Biochemist: The target is the lipopolysaccharide export system protein LptA from Corallincola: MNLKNRFTFSLVGLLLTTSASLSAVESDFNKEVRVDAKRQSIDIQKGIISFFDDVTVNQGTLQIFADTLQVEQSAGAGKEVLIAVGKPAKFSQVLESGQKMHAEAAEIRYRLADNTIQLTGAAVLTQQDSVVKGETIHYDIAKQKMVAESGTDKDDRVTTIFLPEQLQQQLGESKE

The starting nanobody, numbered sequentially along the chain, is: EVQLVESGGGLVQAGGSLRLSCVASGITSGLNSMAWYRQPPGNERDWVATIFRRILSYADSVKGRFTVSRDNAKNTLYLQMNSLEPEDTATYYCWDEKNEIWGQGTLVTVSS

Computed backbone of the complex, before any changes:
């Protein structure tokens, strides 16, 4: 359906209320995933492509930096899982508010099918003045939601602040 | 029955551009797992770029200069090569991962 053309013919202000960015600006998760690395290795039987040495992933404003990256294809087309490992691996994205979100962990797992990121191993997520730390952080790229968890060790702790969708929505709405 | 035929190679001056094509016959499921490799004279074959579904990947040596793409309607894989350097001189090969088939290659010579 071409909502923009239909609304353009009617000349109704709803053109400004239909995520007008659909035809002018494409969200990160709809864009192609680009991987840059020094070396690639393919295991056809396991369905794994591995990248080595200063690996960079780009998808619109979404960026991952790591020492290695594996792409697992076993779940089928469109369900690939990107597994980035580093010391630390780093993630960033520009949010709808215009603010840049940063995260780091030992492992970053990006599931393309549902546009979710799992940060594991001394995970830290930083957004403006908010910091969340834990063993594991789950982040939904499209909804900009996150949940932090402690590890299983008795001495593990979570430094948790709510960075809920409501706070991001509130900040986006009031900011400008 | 899968066959890959590269074309578009030739002589070009440094700083110039070329577009290589790889026509794939016998592939009916789309060009979802294919790569470009190159073999410089007297050297081993090096990885250049890969298309894997919606993931595009590049060797650091061609980053920002080369672009891999596909046209599934024409069953053709492309390599757009910009800002060519003499070190890009090589025979370029198309490779289909699933069937493990190579094309015959197309020679690119970049003169200084």
């Amino acid at each position: 359906m071409n909502l923009k053309n239909r609304f353009t013919f009617s000349l109704v202000g709803l053109l400004l209320t239909t995520s007008a960015s659909l035809s002018a600006v494409e969200s990160d998760f709809n864009k192609e995933v680009r991987v840059d690395a020094k070396r690639q290795s393919i295991d056809i039987q396991k369905g794994i492509i591995s990248f080595f040495d200063d690996v960079t992933v780009n998808q619109g404003t979404l960026q991952i930096f790591a020492d290695t990256l594996q792409v697992e294809q076993s779940a089928g087309a469109g369900k690939e899982v990107l597994i980035a490992v580093g010391k630390p691996a780093k993630f960033s994205q520009v949010l709808e508010s215009g603010q840049k979100m940063h995260a780091e962990a030992a492992e970053i797992r990006y599931r393309l099918a549902d546009n979710t990121i799992q940060l594991t191993g001394a995970a830290v997520l930083t957004q403006q003045d908010s910091v969340v730390k834990g063993e594991t952080i789950h982040y939904d790229i499209a909804k900009q939601k996150m949940v932090a968890e402690s590890g299983t060790d008795k001495d593990d702790r979570v430094t948790t602040i709510f960075l809920p969708e409501q706070l991001q929505q509130q900040l986006g709405e009031s900011k400008e | 029955e899968v066959q890959l035929v590269e074309s578009g190679g030739g002589l070009v001056q440094a700083g110039g551009s070329l577009r290589l094509s790889c026509v794939a016959s016998g592939i009916t499921s789309g060009l979802n797992s294919m790569a470009w490799y190159r073999q410089p004279p007297g050297n081993e074959r090096d990885w250049v770029a890969t298309i894997f579904r919606r993931i595009l990947s590049y060797a650091d040596s061609v980053k920002g200069r080369f672009t891999v793409s596909r046209d599934n309607a024409k069953n053709t894989l492309y390599l757009q090569m910009n800002s060519l350097e003499p070190e890009d001189t090589a025979t370029y090969y198309c490779w289909d991962e699933k069937n493990e088939i190579w094309g015959q290659g197309t020679l690119v010579t970049v003169s200084s």

Structural biologist: All the structures and binding outcomes here are computed, and none is measured.

Biochemist: What does Arg54His do in the nanobody's CDR2?

Structural biologist: The modelled interaction gets much weaker. Arg54 hydrogen-bonds to the backbone of target Phe29 and Leu112, and its main chain pairs with target Val33. With histidine there is no reliable pose to inspect. A short, mostly neutral ring may be a poor substitute for a long, flexible, positive side chain.

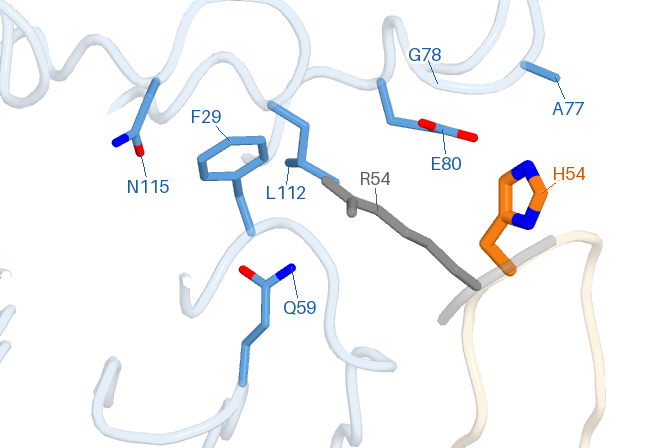
Arg54His near target Phe29 and Leu112, with the old side chain gray, the new one orange and target residues blue. Here and below, any dashes link polar atoms that lie close in one sampled model; the text counts only contacts that most of the models share.

Biochemist: And next door, Arg53Met?

Structural biologist: The predicted effect is strongly negative. Arg53 forms a salt bridge with target Glu80, hydrogen-bonds to the Gly76 backbone and rests against Ala77. Methionine touches Gln73, Ala77 and Glu80 but makes neither polar link. Its nonpolar tip may suit this loop poorly, though that doesn't show that a charge is required.

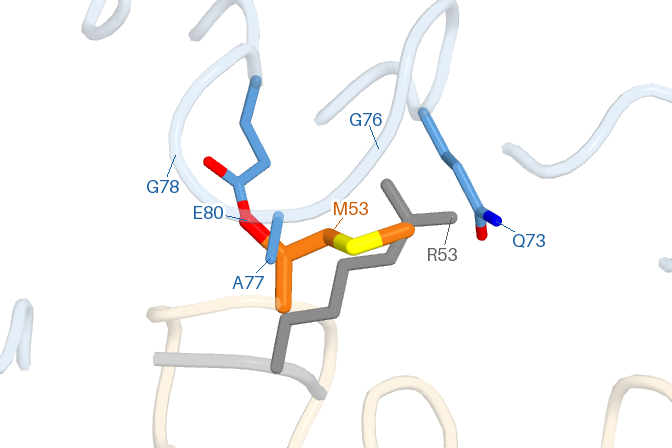
Arg53Met beside target Gln73, Gly76, Ala77 and Glu80.

Biochemist: How does Phe52Ile fare, also in CDR2?

Structural biologist: The modelled interaction gets stronger, and this variant becomes the parent sequence. Isoleucine meets the same target residues as phenylalanine: Ile49, Val71 and Gln73. Nearby, binder Glu97 gains a hydrogen bond to target Gln73 while leaving Ile44, and binder Arg53 shifts its packing from Glu80 to Gly78. The smaller hydrophobic side chain perhaps lets its neighbours settle better.

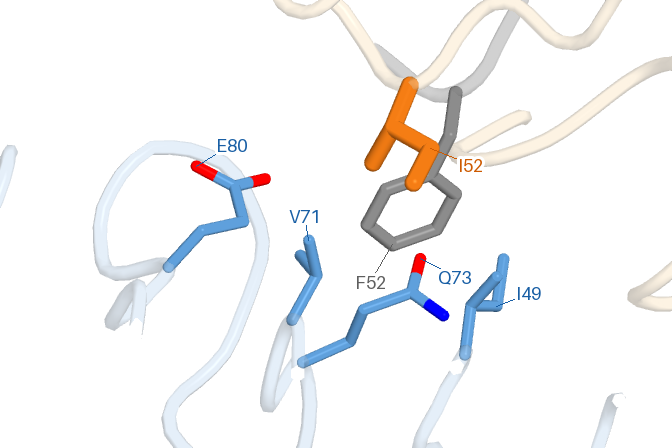
Phe52Ile against target Ile49, Val71 and Gln73.

Biochemist: On that parent, what about Ser57Glu in CDR2?

Structural biologist: It has a large negative predicted effect. Ser57 lies against target Val35 and Phe51, and the variant yields no dependable pose. My inference is that a longer, charged side chain is costly to bury against those hydrophobic residues.

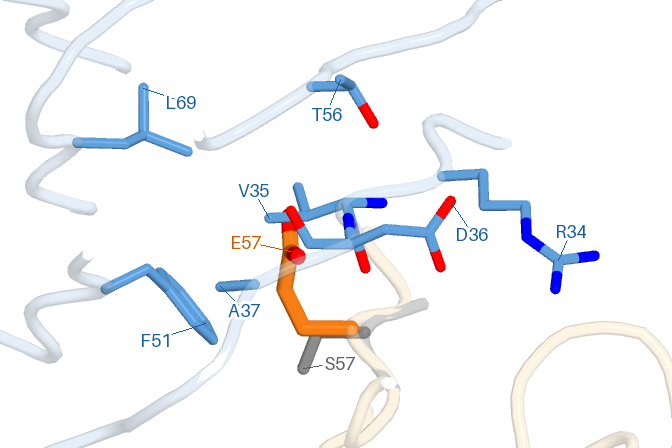
Ser57Glu laid onto the earlier design's pose, near target Val35 and Phe51.

Biochemist: Over in CDR1, what happens with Asn32His?

Structural biologist: The modelled interaction is essentially unchanged, so the parent sequence stays. Asn32 only grazes target Gln73 and Ala77, and histidine makes no lasting contact. There seems to be little to lose directly.

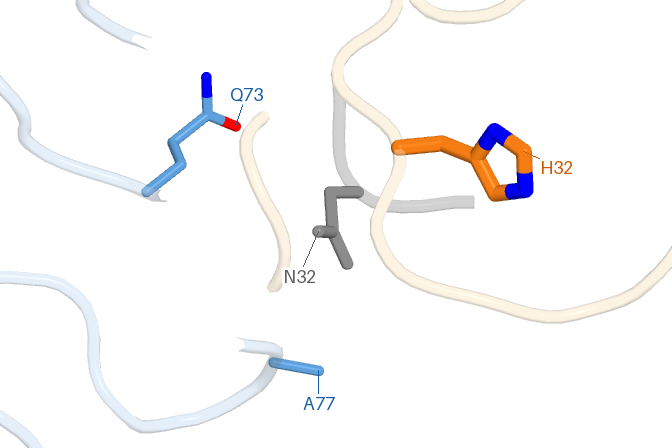
Asn32His near target Gln73 and Ala77.

Biochemist: And Asn32Ile?

Structural biologist: Here the modelled interaction gets weaker. Like histidine, isoleucine has no persistent contact with the target, so the contacts don't explain the difference. A branched hydrophobic residue might suit the nanobody's own loop less well than a polar one.

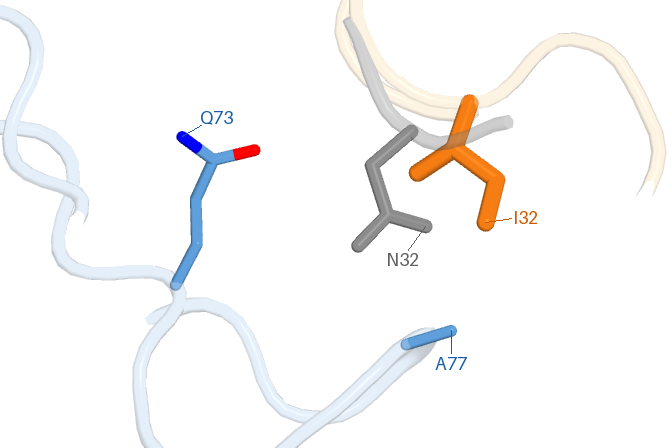
Asn32Ile near target Gln73 and Ala77.

Biochemist: Back in CDR2, what does Ile55Val do?

Structural biologist: Its predicted effect is negative. Ile55 reaches target Val33, Glu80 and Leu112, whereas valine keeps only Val33. Valine is just one carbon smaller, but that extra reach appears necessary to fill the space.

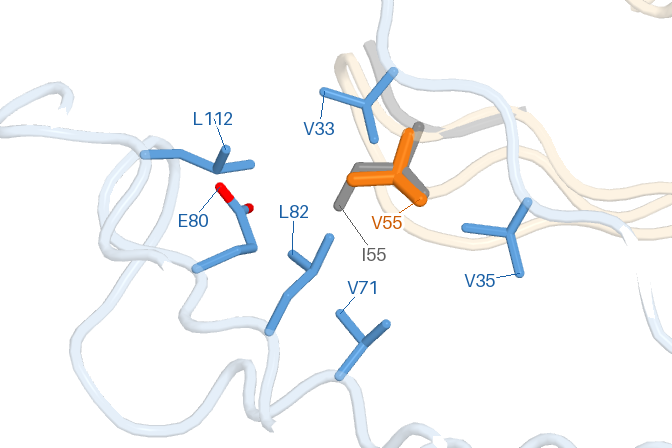
Ile55Val among target Val33, Glu80 and Leu112.

Biochemist: How does Arg54Lys compare with the parent sequence?

Structural biologist: The predicted effect is positive, and the mutation is carried forward alongside Phe52Ile. In this parent, arginine hydrogen-bonds to the backbone of target Phe29 and pairs its main chain with Val33. Lysine does the same, so the contacts don't account for the gain. Unlike histidine, it remains long and positive, and its smaller tip may fit more easily.

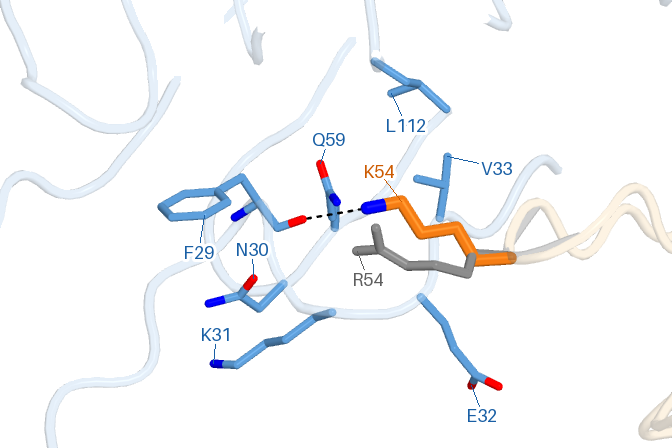
Arg54Lys near target Phe29 and Val33.

Biochemist: What about Thr50Ile, at the start of CDR2?

Structural biologist: That makes the modelled interaction weaker. Threonine hydrogen-bonds to target Gln40, which isoleucine's side chain cannot do, and it leans on Ile49 instead. Binder Trp47, in the framework, also loses its hydrogen bond to Gln40 and its packing with Arg39 and Phe51. New contacts from binder Ser33, Arg53 and Ser57 apparently don't compensate. Gln40 seems to need a polar partner here.

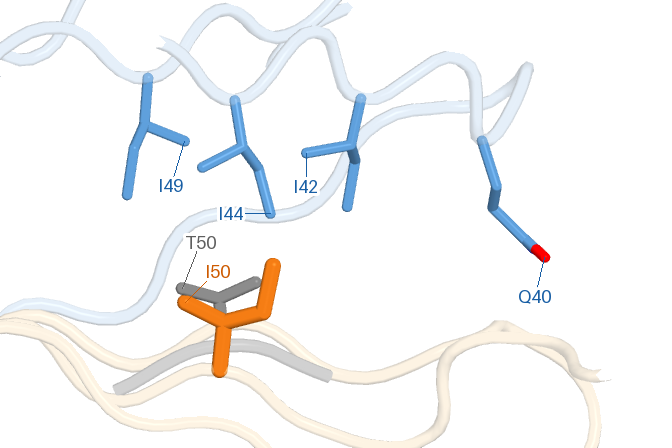
Thr50Ile near target Gln40 and Ile49.

Biochemist: What comes of Ser57Ala?

Structural biologist: The modelled interaction gets stronger, so Ala57 joins Ile52 and Lys54 in the parent sequence. Alanine keeps serine's contacts with target Val35 and Phe51, and binder Ile55 now reaches target Val71. Dropping the hydroxyl probably suits this hydrophobic patch, which would also fit the result with glutamate.

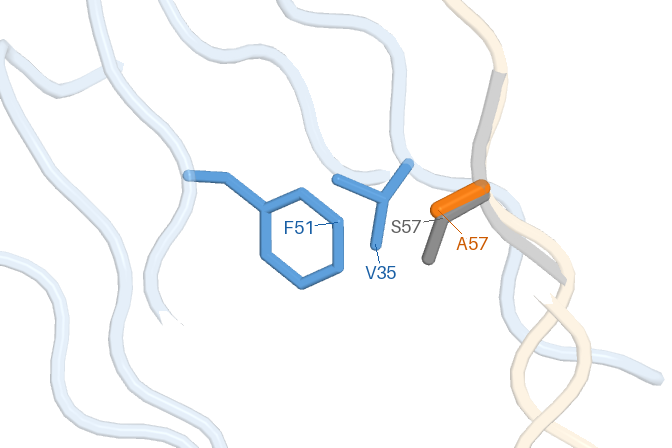
Ser57Ala against target Val35 and Phe51.

Biochemist: How does the CDR1 mutation Ser33His do?

Structural biologist: Its predicted effect is neutral. Serine just brushes target Ile49 and Gln73. Histidine hydrogen-bonds to Gln73, and binder Asp60 adds packing with target Ala37, yet the parent sequence stays. A new hydrogen bond may only repay the cost of displacing water.

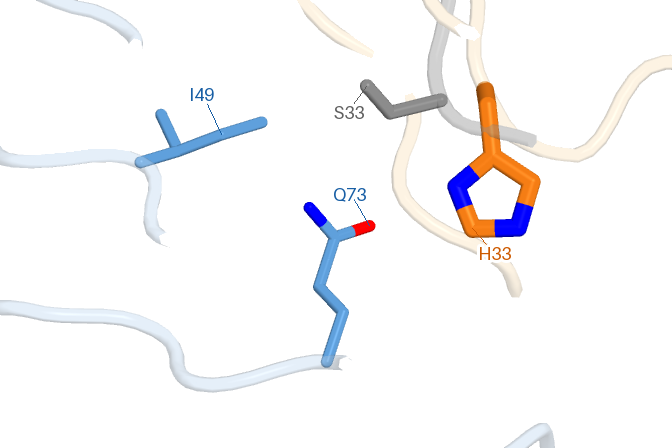
Ser33His near target Ile49 and Gln73.

Biochemist: And a larger ring, Ser33Tyr?

Structural biologist: The modelled interaction stays about the same. Tyrosine reaches target Glu80 with a hydrogen bond. Binder Lys54 gains packing with target Val33 and Leu112, and Asp60 with Ala37, but binder Ile55 loses Glu80 and Glu97 loses Ile42. The gains and losses plausibly cancel, and Ser33 is retained.

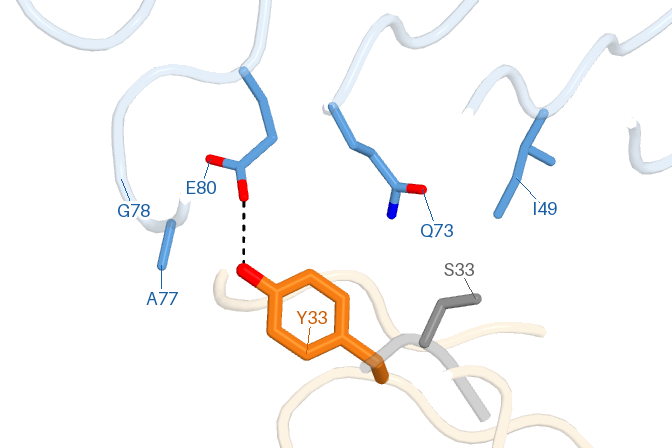
Ser33Tyr near target Ile49, Gln73 and Glu80.

Biochemist: What does Thr50Asp do?

Structural biologist: There is no appreciable predicted effect, so threonine stays. Aspartate preserves the hydrogen bond to target Gln40. Binder Trp47 loses its own bond to that residue, while binder Ser33 gains one to Gln73 and Arg53 packs against Glu80. Set beside isoleucine, this suggests that hydrogen bonding at position 50 matters more than the particular side chain supplying it.

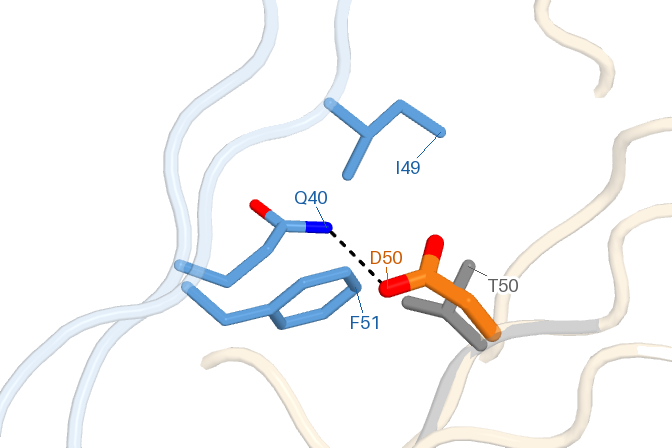
Thr50Asp near target Gln40, Ile49 and Phe51.

Biochemist: What happens with Ala57Phe?

Structural biologist: The modelled interaction gets weaker. Phenylalanine keeps target Val35 and Phe51 and adds Val71, but binder Ile55 loses Val71. Binder Lys54 also loses both its hydrogen bond to target Phe29 and its main-chain pairing with Val33. The ring probably wedges CDR2 away from the target, so this position seems to need smallness as well as hydrophobicity.

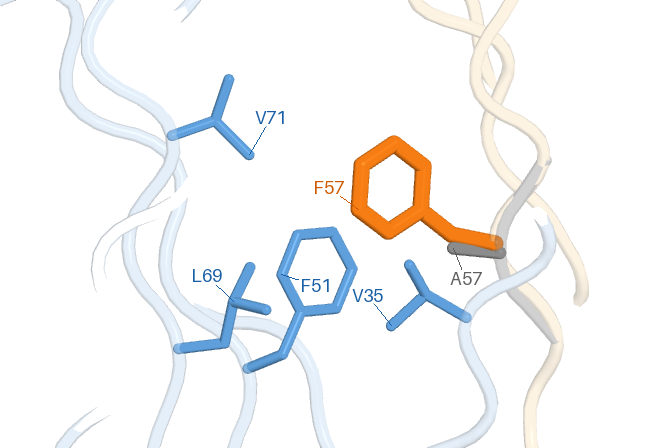
Ala57Phe among target Val35, Phe51 and Val71.

Biochemist: How about Arg53Tyr?

Structural biologist: The predicted effect is negligible, and arginine stays. Tyrosine keeps the contacts with target Ala77 and Gly78 and trades the Glu80 salt bridge for packing against that residue. Binder Ile55 also picks up target Leu82. The salt bridge is therefore dispensable in this parent. A large side chain with a polar tip may be what methionine fails to supply, although that mutation is on a different parent.

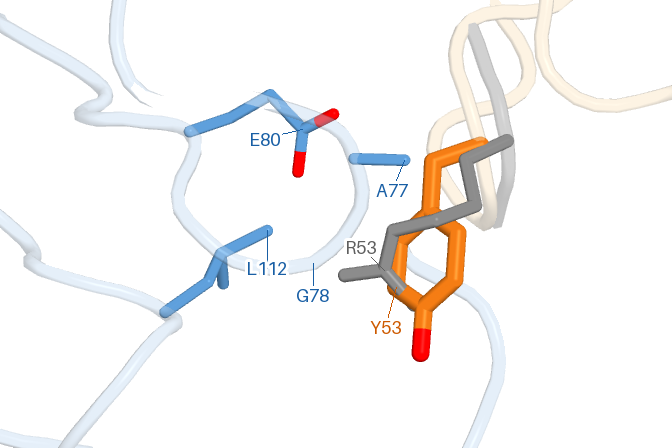
Arg53Tyr beside target Ala77, Gly78 and Glu80.

Biochemist: In CDR3, what does Glu100Met do?

Structural biologist: It leaves the modelled interaction much as it is. Both side chains lie against target Ile44, and binder Ile55 loses its contact with Val71. Glutamate's carbon stem may already provide the useful packing, and the mutation isn't kept.

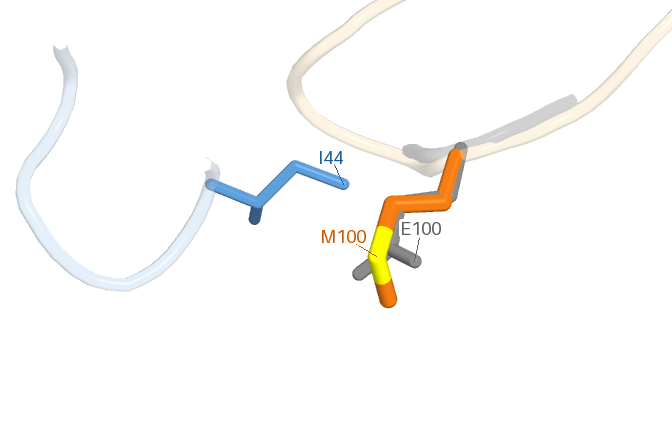
Glu100Met against target Ile44.

Biochemist: And Leu31Ser in CDR1?

Structural biologist: The predicted effect is neutral, so Leu31 remains. Neither leucine nor serine holds a contact with the target. Binder Ile55 again slips from target Val71, with no evident cost.

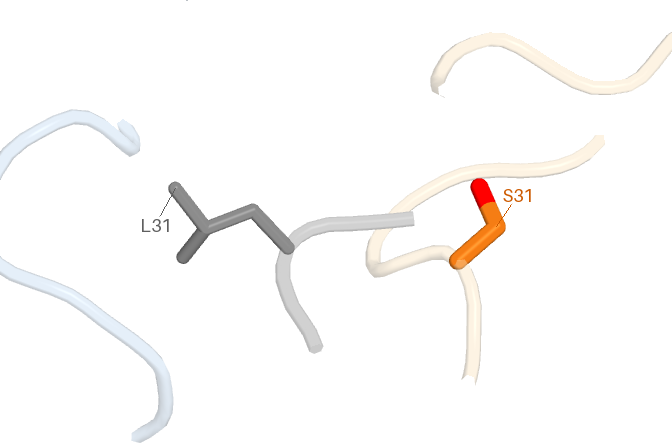
Leu31Ser, with the old binder laid onto the new pose and no target residue close enough to draw.

Biochemist: What about its neighbour, Gly30Arg?

Structural biologist: The modelled interaction hardly changes, and the parent sequence stands. Glycine has no stable contact with the target, and even arginine's long side chain finds none. This part of CDR1 appears to lie outside the interface.

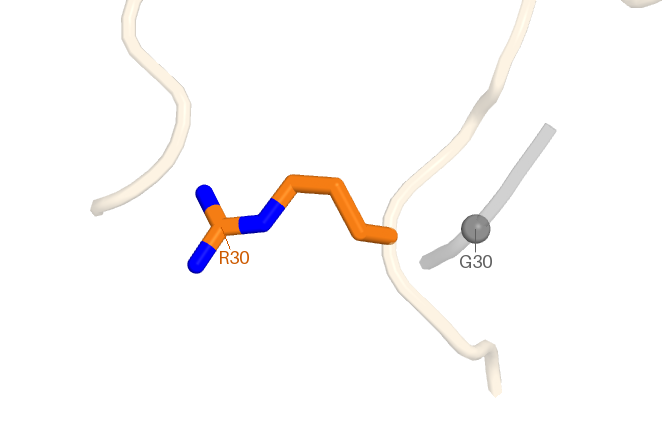
Gly30Arg, with the old binder laid onto the new pose and no target residue near enough to draw.

Biochemist: Which design is best overall?

Structural biologist: The one carrying Phe52Ile + Arg54Lys + Ser57Ala, all in CDR2. Its modelled interaction is much stronger than the starting nanobody's, and its interface is predicted with confidence.

Its sequence is: EVQLVESGGGLVQAGGSLRLSCVASGITSGLNSMAWYRQPPGNERDWVATIIRKILAYADSVKGRFTVSRDNAKNTLYLQMNSLEPEDTATYYCWDEKNEIWGQGTLVTVSS

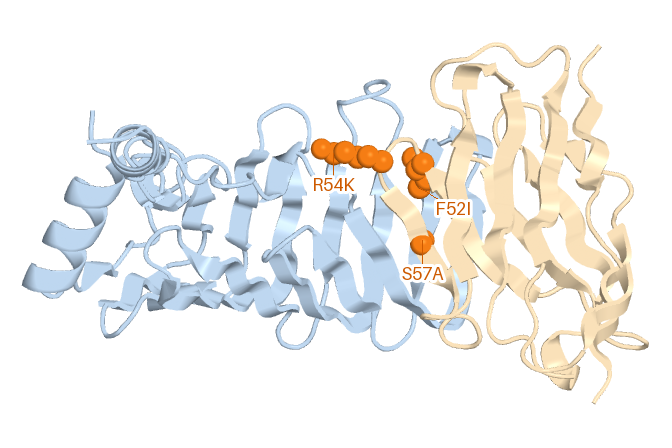
The final complex, with the target pale blue, the binder pale orange and the side chains that differ from the start as orange spheres.

Biochemist: So what does this target want from a binder?

Structural biologist: The predictions favor a binder that lays its backbone along the target's strand. Binder Lys54, Leu56, Tyr58 and Asp60 make main-chain hydrogen bonds along target Val33, Val35 and Ala37. Beside that strand, framework Trp47 covers target Ala37 through Gln40 and Phe51, while Trp95, Glu97 and Glu100 in CDR3 cover Ile42 and Ile44. Of those framework and CDR3 positions only 100 is varied, so the others' roles rest on modelled contacts alone.

Within CDR2, the predictions favor closely matched hydrophobic side chains: isoleucine at 52 against target Ile49 and Val71, isoleucine at 55 reaching Val33 and Leu112, and alanine at 57 against Val35 and Phe51. Position 50 does best with a hydrogen-bonding partner for target Gln40. Position 53 accepts arginine or tyrosine beside target Glu80, and position 54 favors a long, positive side chain, preferably lysine, near the Phe29 backbone.

The predictions argue against glutamate or a bulky ring at 57, shortening 55, histidine at 54, methionine at 53, and isoleucine at 50 or 32. The other CDR1 mutations bring no predicted gain, even when they add a hydrogen bond.